A methionine sits in a surface loop of KaiB3, a bacterial circadian clock protein, offering a greasy foothold near a strand and several positively charged side chains. That surface was the site for a 63-residue minibinder.

Target sequence: MDMNRIVLRLYITGNSVRSQQAIANIYRICQEDLGDQYNVEIIDVLEQPQRAEEEKIMVTPTLIKQLPPPLQRIIGDMSNTEKVLLGLDIVPEGLQVRLPED

Starting binder: SEEDIILYDDVDLDPITVTEEIYDIVAKRFRKFLKENGIDASPDKKEKIFHKIYYQVLKELEQ

Co-folded model of the target and the binder:
Amino acid sequence: MDMNRIVLRLYITGNSVRSQQAIANIYRICQEDLGDQYNVEIIDVLEQPQRAEEEKIMVTPTLIKQLPPPLQRIIGDMSNTEKVLLGLDIVPEGLQVRLPED
Amino acid sequence: SEEDIILYDDVDLDPITVTEEIYDIVAKRFRKFLKENGIDASPDKKEKIFHKIYYQVLKELEQ
């Protein structure tokens, strides 16, 4: 399939306000800053505890970047777009136009 | 003036980006801490505890 795809997994605990915020923030970031080069899977640790245990999830919300390597974990509600993008080691196209080139 | 949010130091809700090596150290201490103190905490409280342990580990590694 697409070889440039960013593969993300967001672990949450139940349907809390914090879970809903993390989900909304991740989709917003992906749609606004990653273009069409992403796959996101939402995993509720209450519904899939074995997956959470296999990926060593201790706290939620936790975002795991599986691809591209290396594997990275971001813990929090994902409200700070810049910090999330820096933690994923991704430079959005919009950020590049703000560099001084004159 | 009122936008001067001096309380940023008290809020450690900023996302933590963690390599696998550092995560393993923090997670081991976190699990031990919860077990030794008999803590059965909400997800939100667990997140705050994890953040505190994370920053403790970072301070140790800087030294």

At the start, binder A27, F30 and F50 gathered around that methionine, target M58, while binder I16 and V18 made backbone hydrogen bonds to target I75 and R73. A script chose mutations, applying each set to the best design so far, the parent sequence. Every structure and outcome here is a computed view of the interface, not a lab measurement.

## Candidate 1: E20F+F30M+E47K

Binder E20 formed salt bridges with target K56 and R73, F30 rested on target M58 and V59, and E47 paired with target R18. The binder bearing these mutations was predicted to stick far worse than the parent sequence. No reliable pose emerged, plausibly because acids facing positive charges were lost, and the set was dropped.

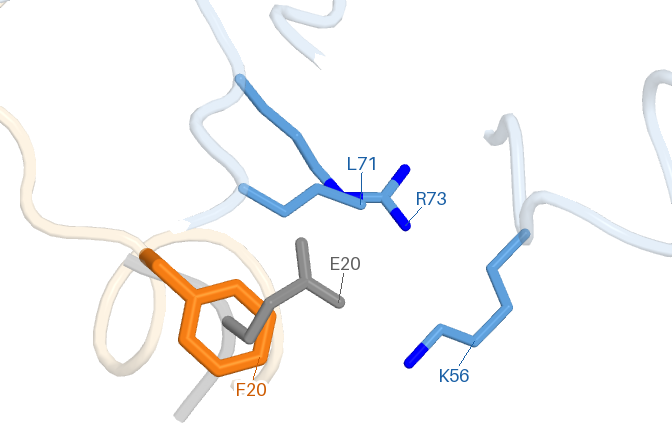
E20F overlaid on the parent's pose, with the old side chain gray, the new one orange, and target K56, L71 and R73 blue. Throughout, dashed lines are the polar contacts of just the one model drawn; the discussion ignores those that don't recur across predictions.

## Candidate 2: V18G+E20S+Y23M

Binder V18 and E20 both engaged target R73, while Y23 hydrogen-bonded to the backbone of target K56 and M58 and lay against K56, R73 and I75. This variant's modelled grip was far looser, so the parent stayed. It had no dependable placement. Glycine may have loosened the strand while serine gave up the salt bridges.

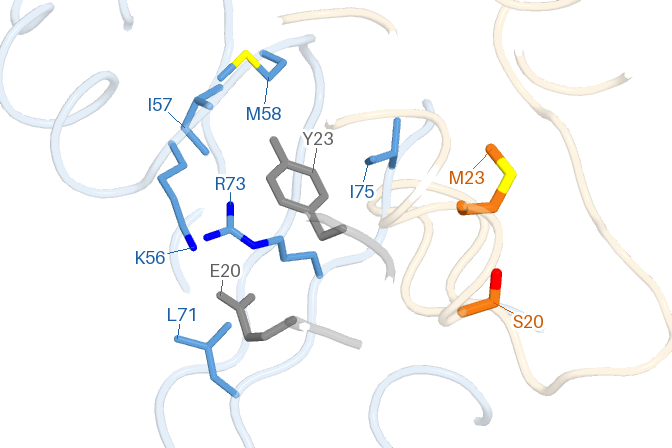
Y23M and E20S overlaid on the parent's pose, near target K56, M58, R73 and I75.

## Candidate 3: D14Y+Y23M

Here the same swap of Y23, beside target K56 and M58, came with a change to binder D14, the salt-bridge partner of target K83. Put simply, the pair was predicted to make the binder stick much less tightly, and it was discarded. Without a trustworthy pose, neither mutation could be singled out.

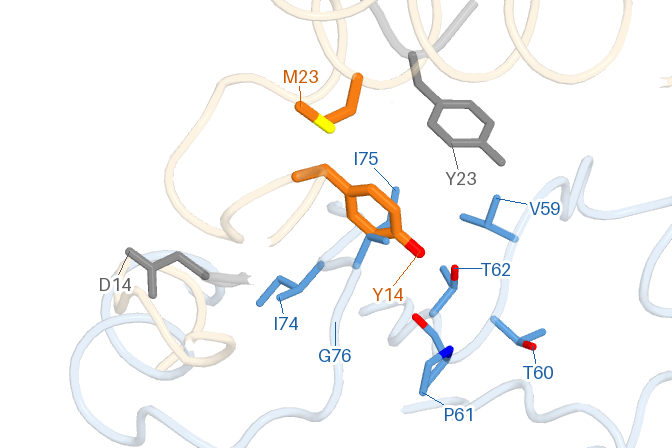
Y23M and D14Y overlaid on the parent's pose, with target V59 to T62 and I74 to G76.

## Candidate 4: E20Y+Y23D+A27Y

Along the binder's second helix, E20 and Y23 contacted target K56 and R73, and A27 touched target M58. Computed binding deteriorated sharply, leaving the parent in place. No convincing complex formed. Lost salt bridges, a missing ring at 23 and crowding at 27 were all possible causes.

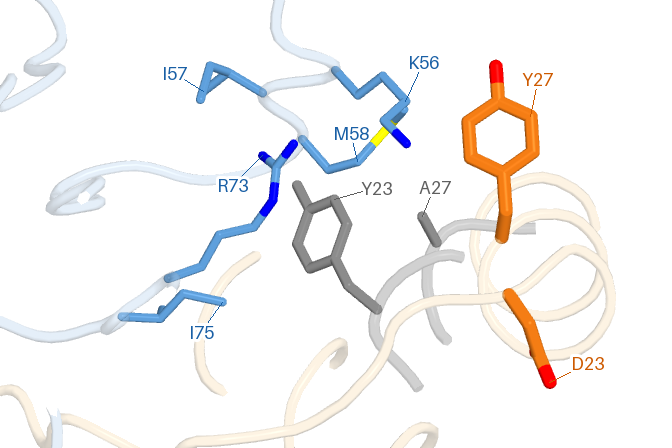
Y23D and A27Y overlaid on the parent's pose, beside target K56, M58, R73 and I75.

## Candidate 5: L13T

L13, in a binder loop, only grazed target R18. With L13T on the binder, predicted binding went up, and this became the parent sequence.

The threonine made a backbone-to-backbone hydrogen bond with target D77. Elsewhere, binder D44 gained packing and a salt bridge with target R18, and E47 settled against target G76. Since the new hydrogen bond used the main chain, the smaller residue probably helped by letting the loop sit differently.

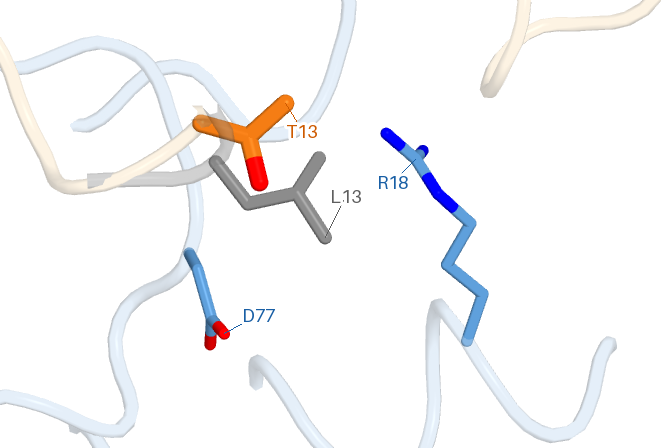
L13T with target R18 and D77.

## Candidate 6: V18I+P43D+K46R

Binder V18 paired with the backbone of target R73, P43 rested on the target's T13, and K46 brushed target V59. The expected effect on affinity was detrimental, and the set was not kept.

I18 added packing on target R73, and R46 hydrogen-bonded to the backbone of target M58. However, D43 lost the proline's contact, and binder D44 stopped packing against target R18. Disturbing this end of the third helix may have cost more than the additions returned.

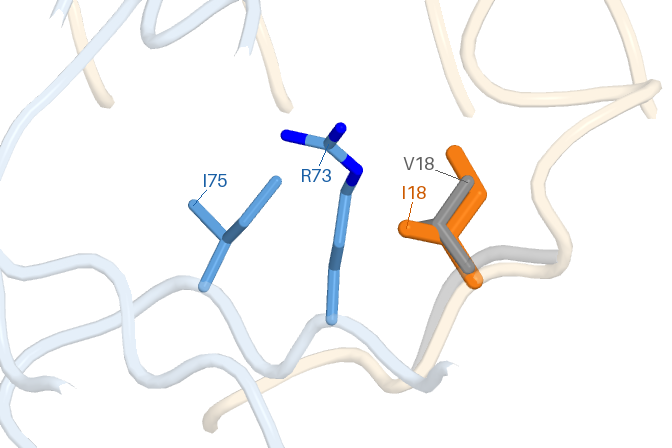
V18I beside target R73 and I75.

## Candidate 7: K28P+L58M

Neither K28 nor L58, both in binder helices, had a steady contact with the target. The binder bearing K28P+L58M was predicted to stick better and became the parent sequence.

The new residues made no steady contact either. Binder P15 picked up target V84, while F50 lost target M58. Proline can bend a helix, but the contacts did not explain the gain.

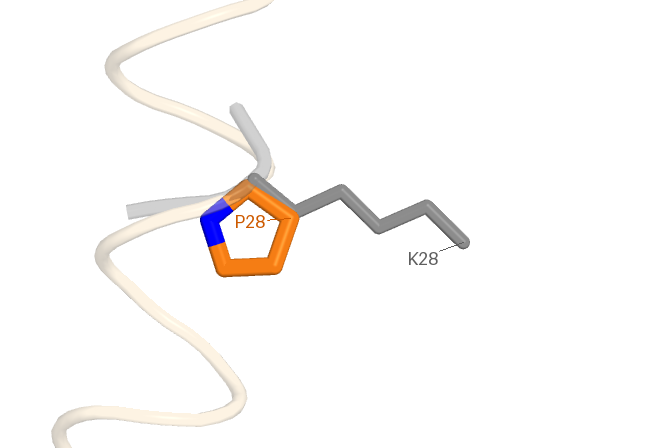
K28P, with no target residue near enough to draw.

## Candidate 8: D14R+E20D

Binder D14 hydrogen-bonded to target N80 and paired with K83, while E20 bridged to target K56 and R73 and touched L71. The variant's computed grip was far looser, and it was set aside.

R14 barely reached target I75, the shorter D20 kept only its bridge to target R73, and binder T13 lost its bond to target D77. Reversing a charge near target K83 may have displaced the loop, compounding the reduced reach at 20.

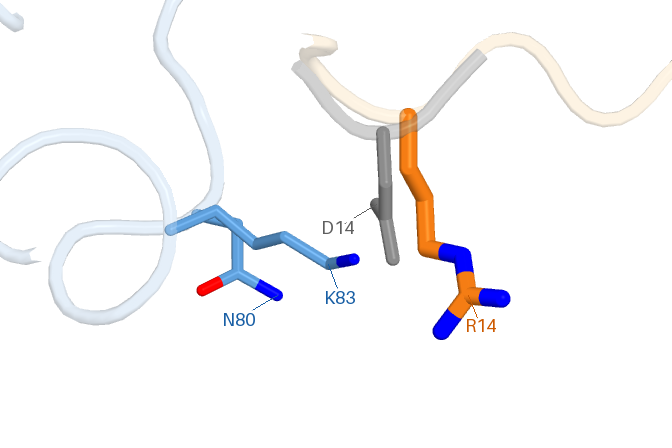
D14R with target N80 and K83.

## Candidate 9: D12A+E20F+D44W

Binder D12 had no regular partner, whereas E20 paired with target K56 and R73, and D44 with target R18. In short, these mutations were predicted to make the binder stick much less tightly, and the parent stood. No credible pose was found, perhaps because aromatic rings could not replace the charge pairing.

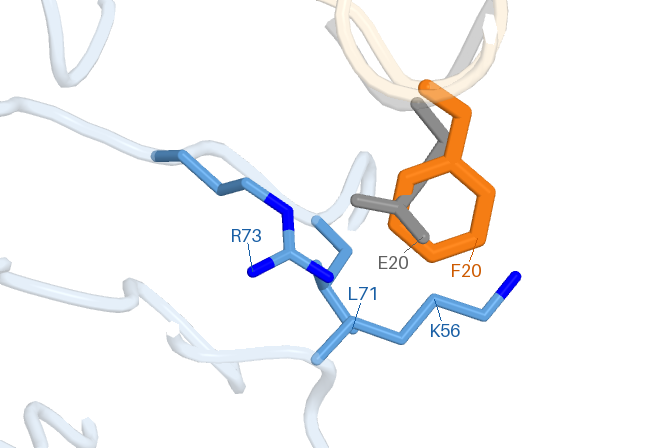
E20F with target K56, L71 and R73.

## Candidate 10: P15A+F30Y+E62N

Binder P15 lay against target D77, N80, K83 and V84, and F30 against target M58 and V59. E62 had no lasting contact. Modelled binding improved, and all three mutations entered the parent sequence.

A15 traded packing for a backbone hydrogen bond with target D77, although binder D14 now sat near that like charge. Y30 still leaned on target M58 and also hydrogen-bonded to its backbone, while N62 remained unengaged. Alanine has the backbone NH that proline lacks, and tyrosine adds a hydroxyl, so either could have helped.

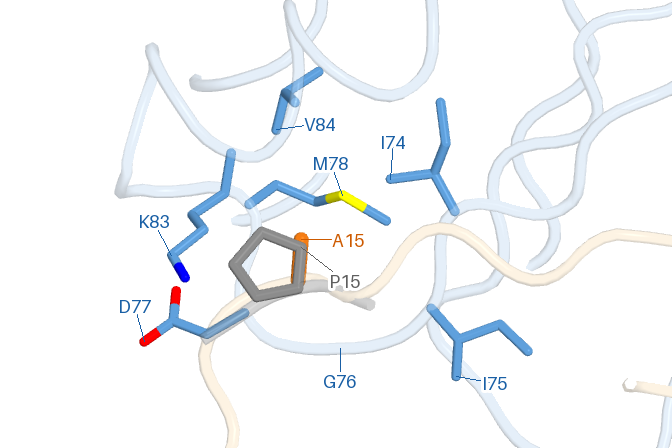
P15A with target I74 to M78, K83 and V84.

## Candidate 11: I16Y+Y23F+E47K

Binder I16 paired with and packed against target I75, Y23 hydrogen-bonded to the backbone of target K56, and E47 engaged target R18, V59, G76 and D77. With these mutations, predicted binding fell steeply, and none was kept. The binder's position became uncertain. Lysine facing target R18, as in candidate 1, suggested repulsion, though the bulk at 16 or the missing hydroxyl could also have mattered.

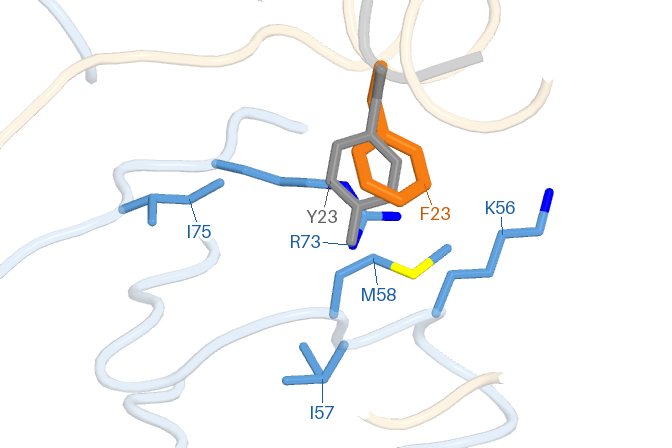
Y23F among target K56, I57, M58, R73 and I75.

## Candidate 12: Y23M+E47L+H51I

Binder Y23 lay against target K56, R73 and I75, E47 bridged to target R18, and H51 touched target I75 and hydrogen-bonded to its backbone. Essentially no effect on affinity was expected, and the parent was retained.

M23 made only glancing contacts and I51 no steady ones, but L47 packed against target R18 and V59. Binder D14 gained backbone bonds to target D77 and M78 as A15 lost its bond. These gains may have offset the losses. Evidently neither Y23 nor E47 was indispensable in this modelled setting.

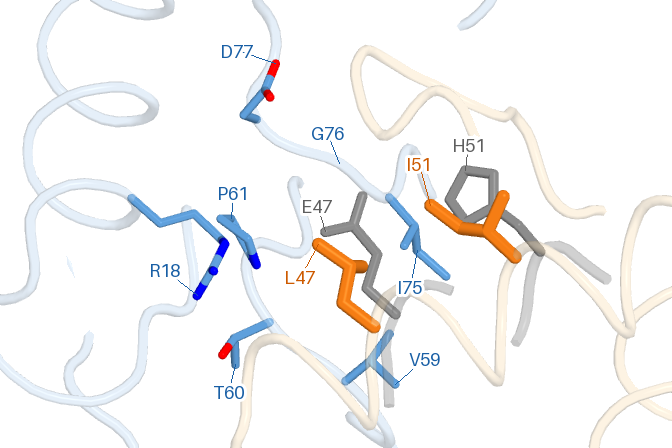
E47L and H51I with target R18, V59 and I75 to D77.

## Candidate 13: V18D+E20L+A27V

Binder V18 held the backbone of target R73, E20 paired with its side chain, and A27 touched target M58. The binder bearing this trio was predicted to stick far worse and was rejected. It had no well-defined pose. Aspartate suits strands poorly and leucine cannot form a salt bridge, so both holds on target R73 may have suffered.

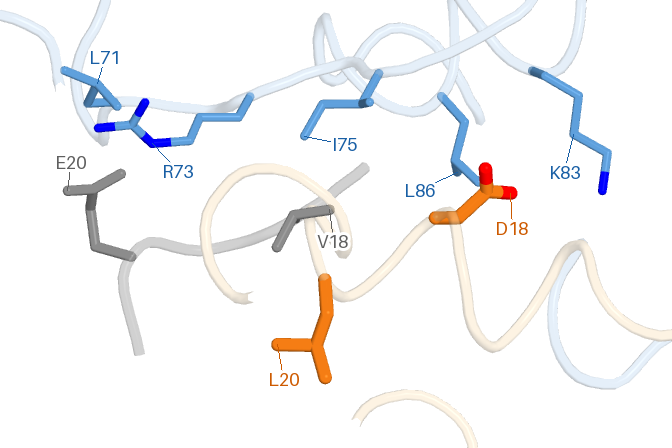
V18D and E20L overlaid on the parent's pose, with target L71, R73, I75, K83 and L86.

## Candidate 14: D14S

Binder D14 hydrogen-bonded to target N80 but sat close to the negative charge of target D77. The D14S variant's modelled grip was looser, so aspartate stayed.

S14 made backbone bonds with target D77 and M78. Meanwhile, binder A15 lost its bond to target D77, Y23 left target I75, and E47 left target G76. Relieving a local repulsion apparently cost contacts across the interface.

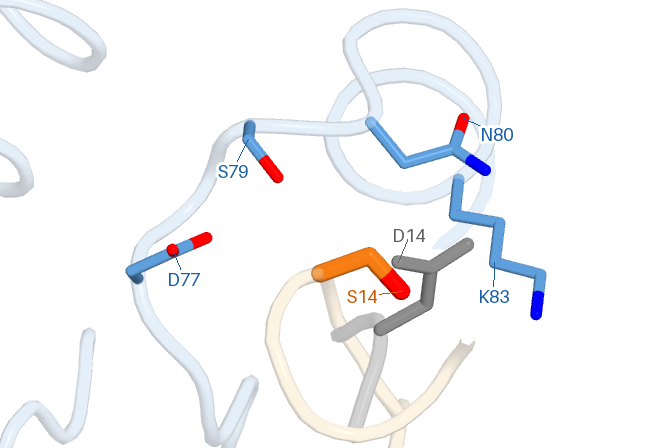
D14S near target D77, S79, N80 and K83.

## Candidate 15: A27I

Binder A27 placed its small methyl group against target M58. Put simply, A27I was predicted to make the binder stick less tightly, and it was not adopted. Isoleucine touched the same methionine, so the contacts offered no explanation. The space may favor something small, consistent with the sets containing A27Y and A27V.

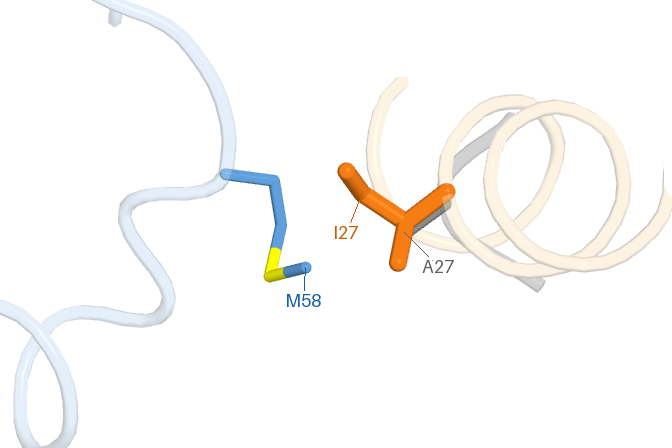
A27I against target M58.

## Candidate 16: Y30H

Binder Y30 leaned on target M58 and hydrogen-bonded to its backbone. Computed binding held about steady, and the parent kept tyrosine. H30 only skimmed target M58 and V59, while binder A27 and E47 lost their respective packing on those residues. The tyrosine's hydrogen bond therefore seemed dispensable.

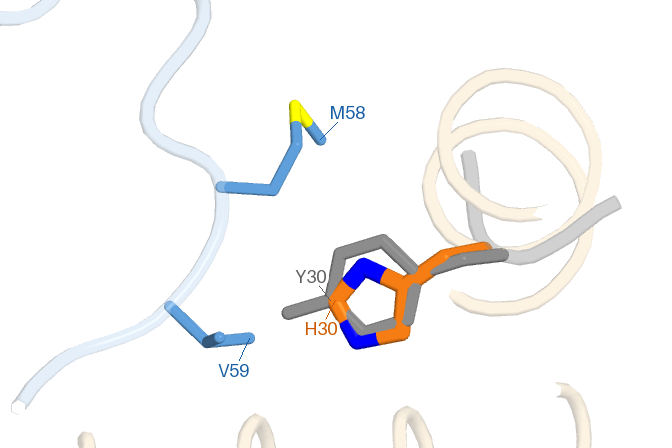
Y30H beside target M58 and V59.

## Candidate 17: T13Q+D14R+D44Q

Binder T13 bonded to the backbone of target D77, D14 hydrogen-bonded to target N80, and D44 paired with target R18. With these on the binder, predicted binding dropped a long way, and the parent was unchanged.

Q13 scarcely met target D77, R14 sat near the like charge of target K83, and Q44 touched target R18 without a salt bridge. As in candidate 8, arginine at 14 may have helped unseat the loop.

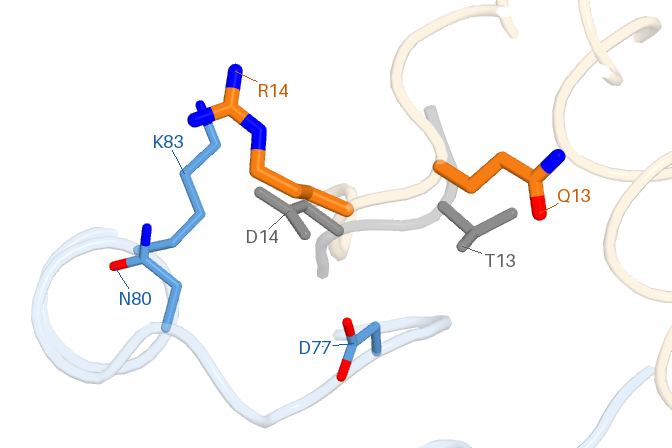
D14R and T13Q with target D77, N80 and K83.

## The resulting design

The best design was candidate 10, carrying L13T+P15A+K28P+F30Y+L58M+E62N. It was predicted to bind far better than the start, with a confidently modelled interface.

Final binder: SEEDIILYDDVDTDAITVTEEIYDIVAPRYRKFLKENGIDASPDKKEKIFHKIYYQVMKELNQ

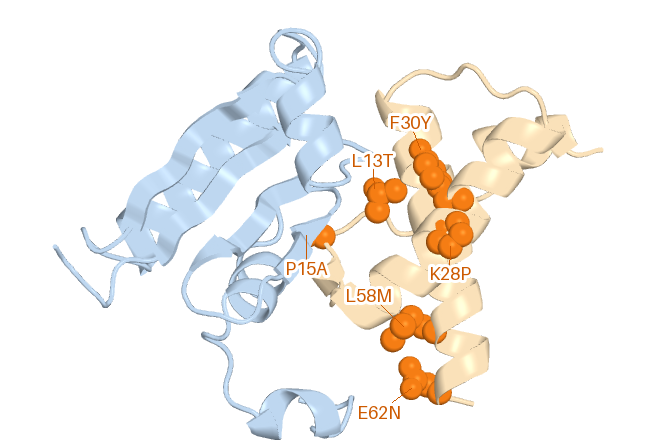
The final complex, with the target pale blue, the binder pale orange, and side chains that differ from the start as orange spheres.

The predictions favored a binder that followed the target's backbone, with I16 and V18 pairing with target I75 and R73, and T13 and A15 extending the hydrogen bonds to target D77. That suggested branched, strand-forming residues at 16 and 18, and compact ones at 13 and 15. Only L13T showed its benefit in isolation.

Around that strand, the predictions favored acids: aspartate at binder 14, E20 facing target R73, and D44 and E47 facing target R18. Every set that changed E20 fared far worse, although it was never changed alone. Near target M58, V59 and I75, the preferred binder had a small alanine at 27 and aromatic residues at 23, 30 and the untested 50. Histidine was tolerated at 30, as was Y23M+E47L+H51I as a group.

The predictions argued against bulk at 27 and serine at 14. On the weaker evidence of combined mutations, they also disfavored positive charge at 14 or 47, glycine or aspartate at 18, and giving up the glutamate at 20.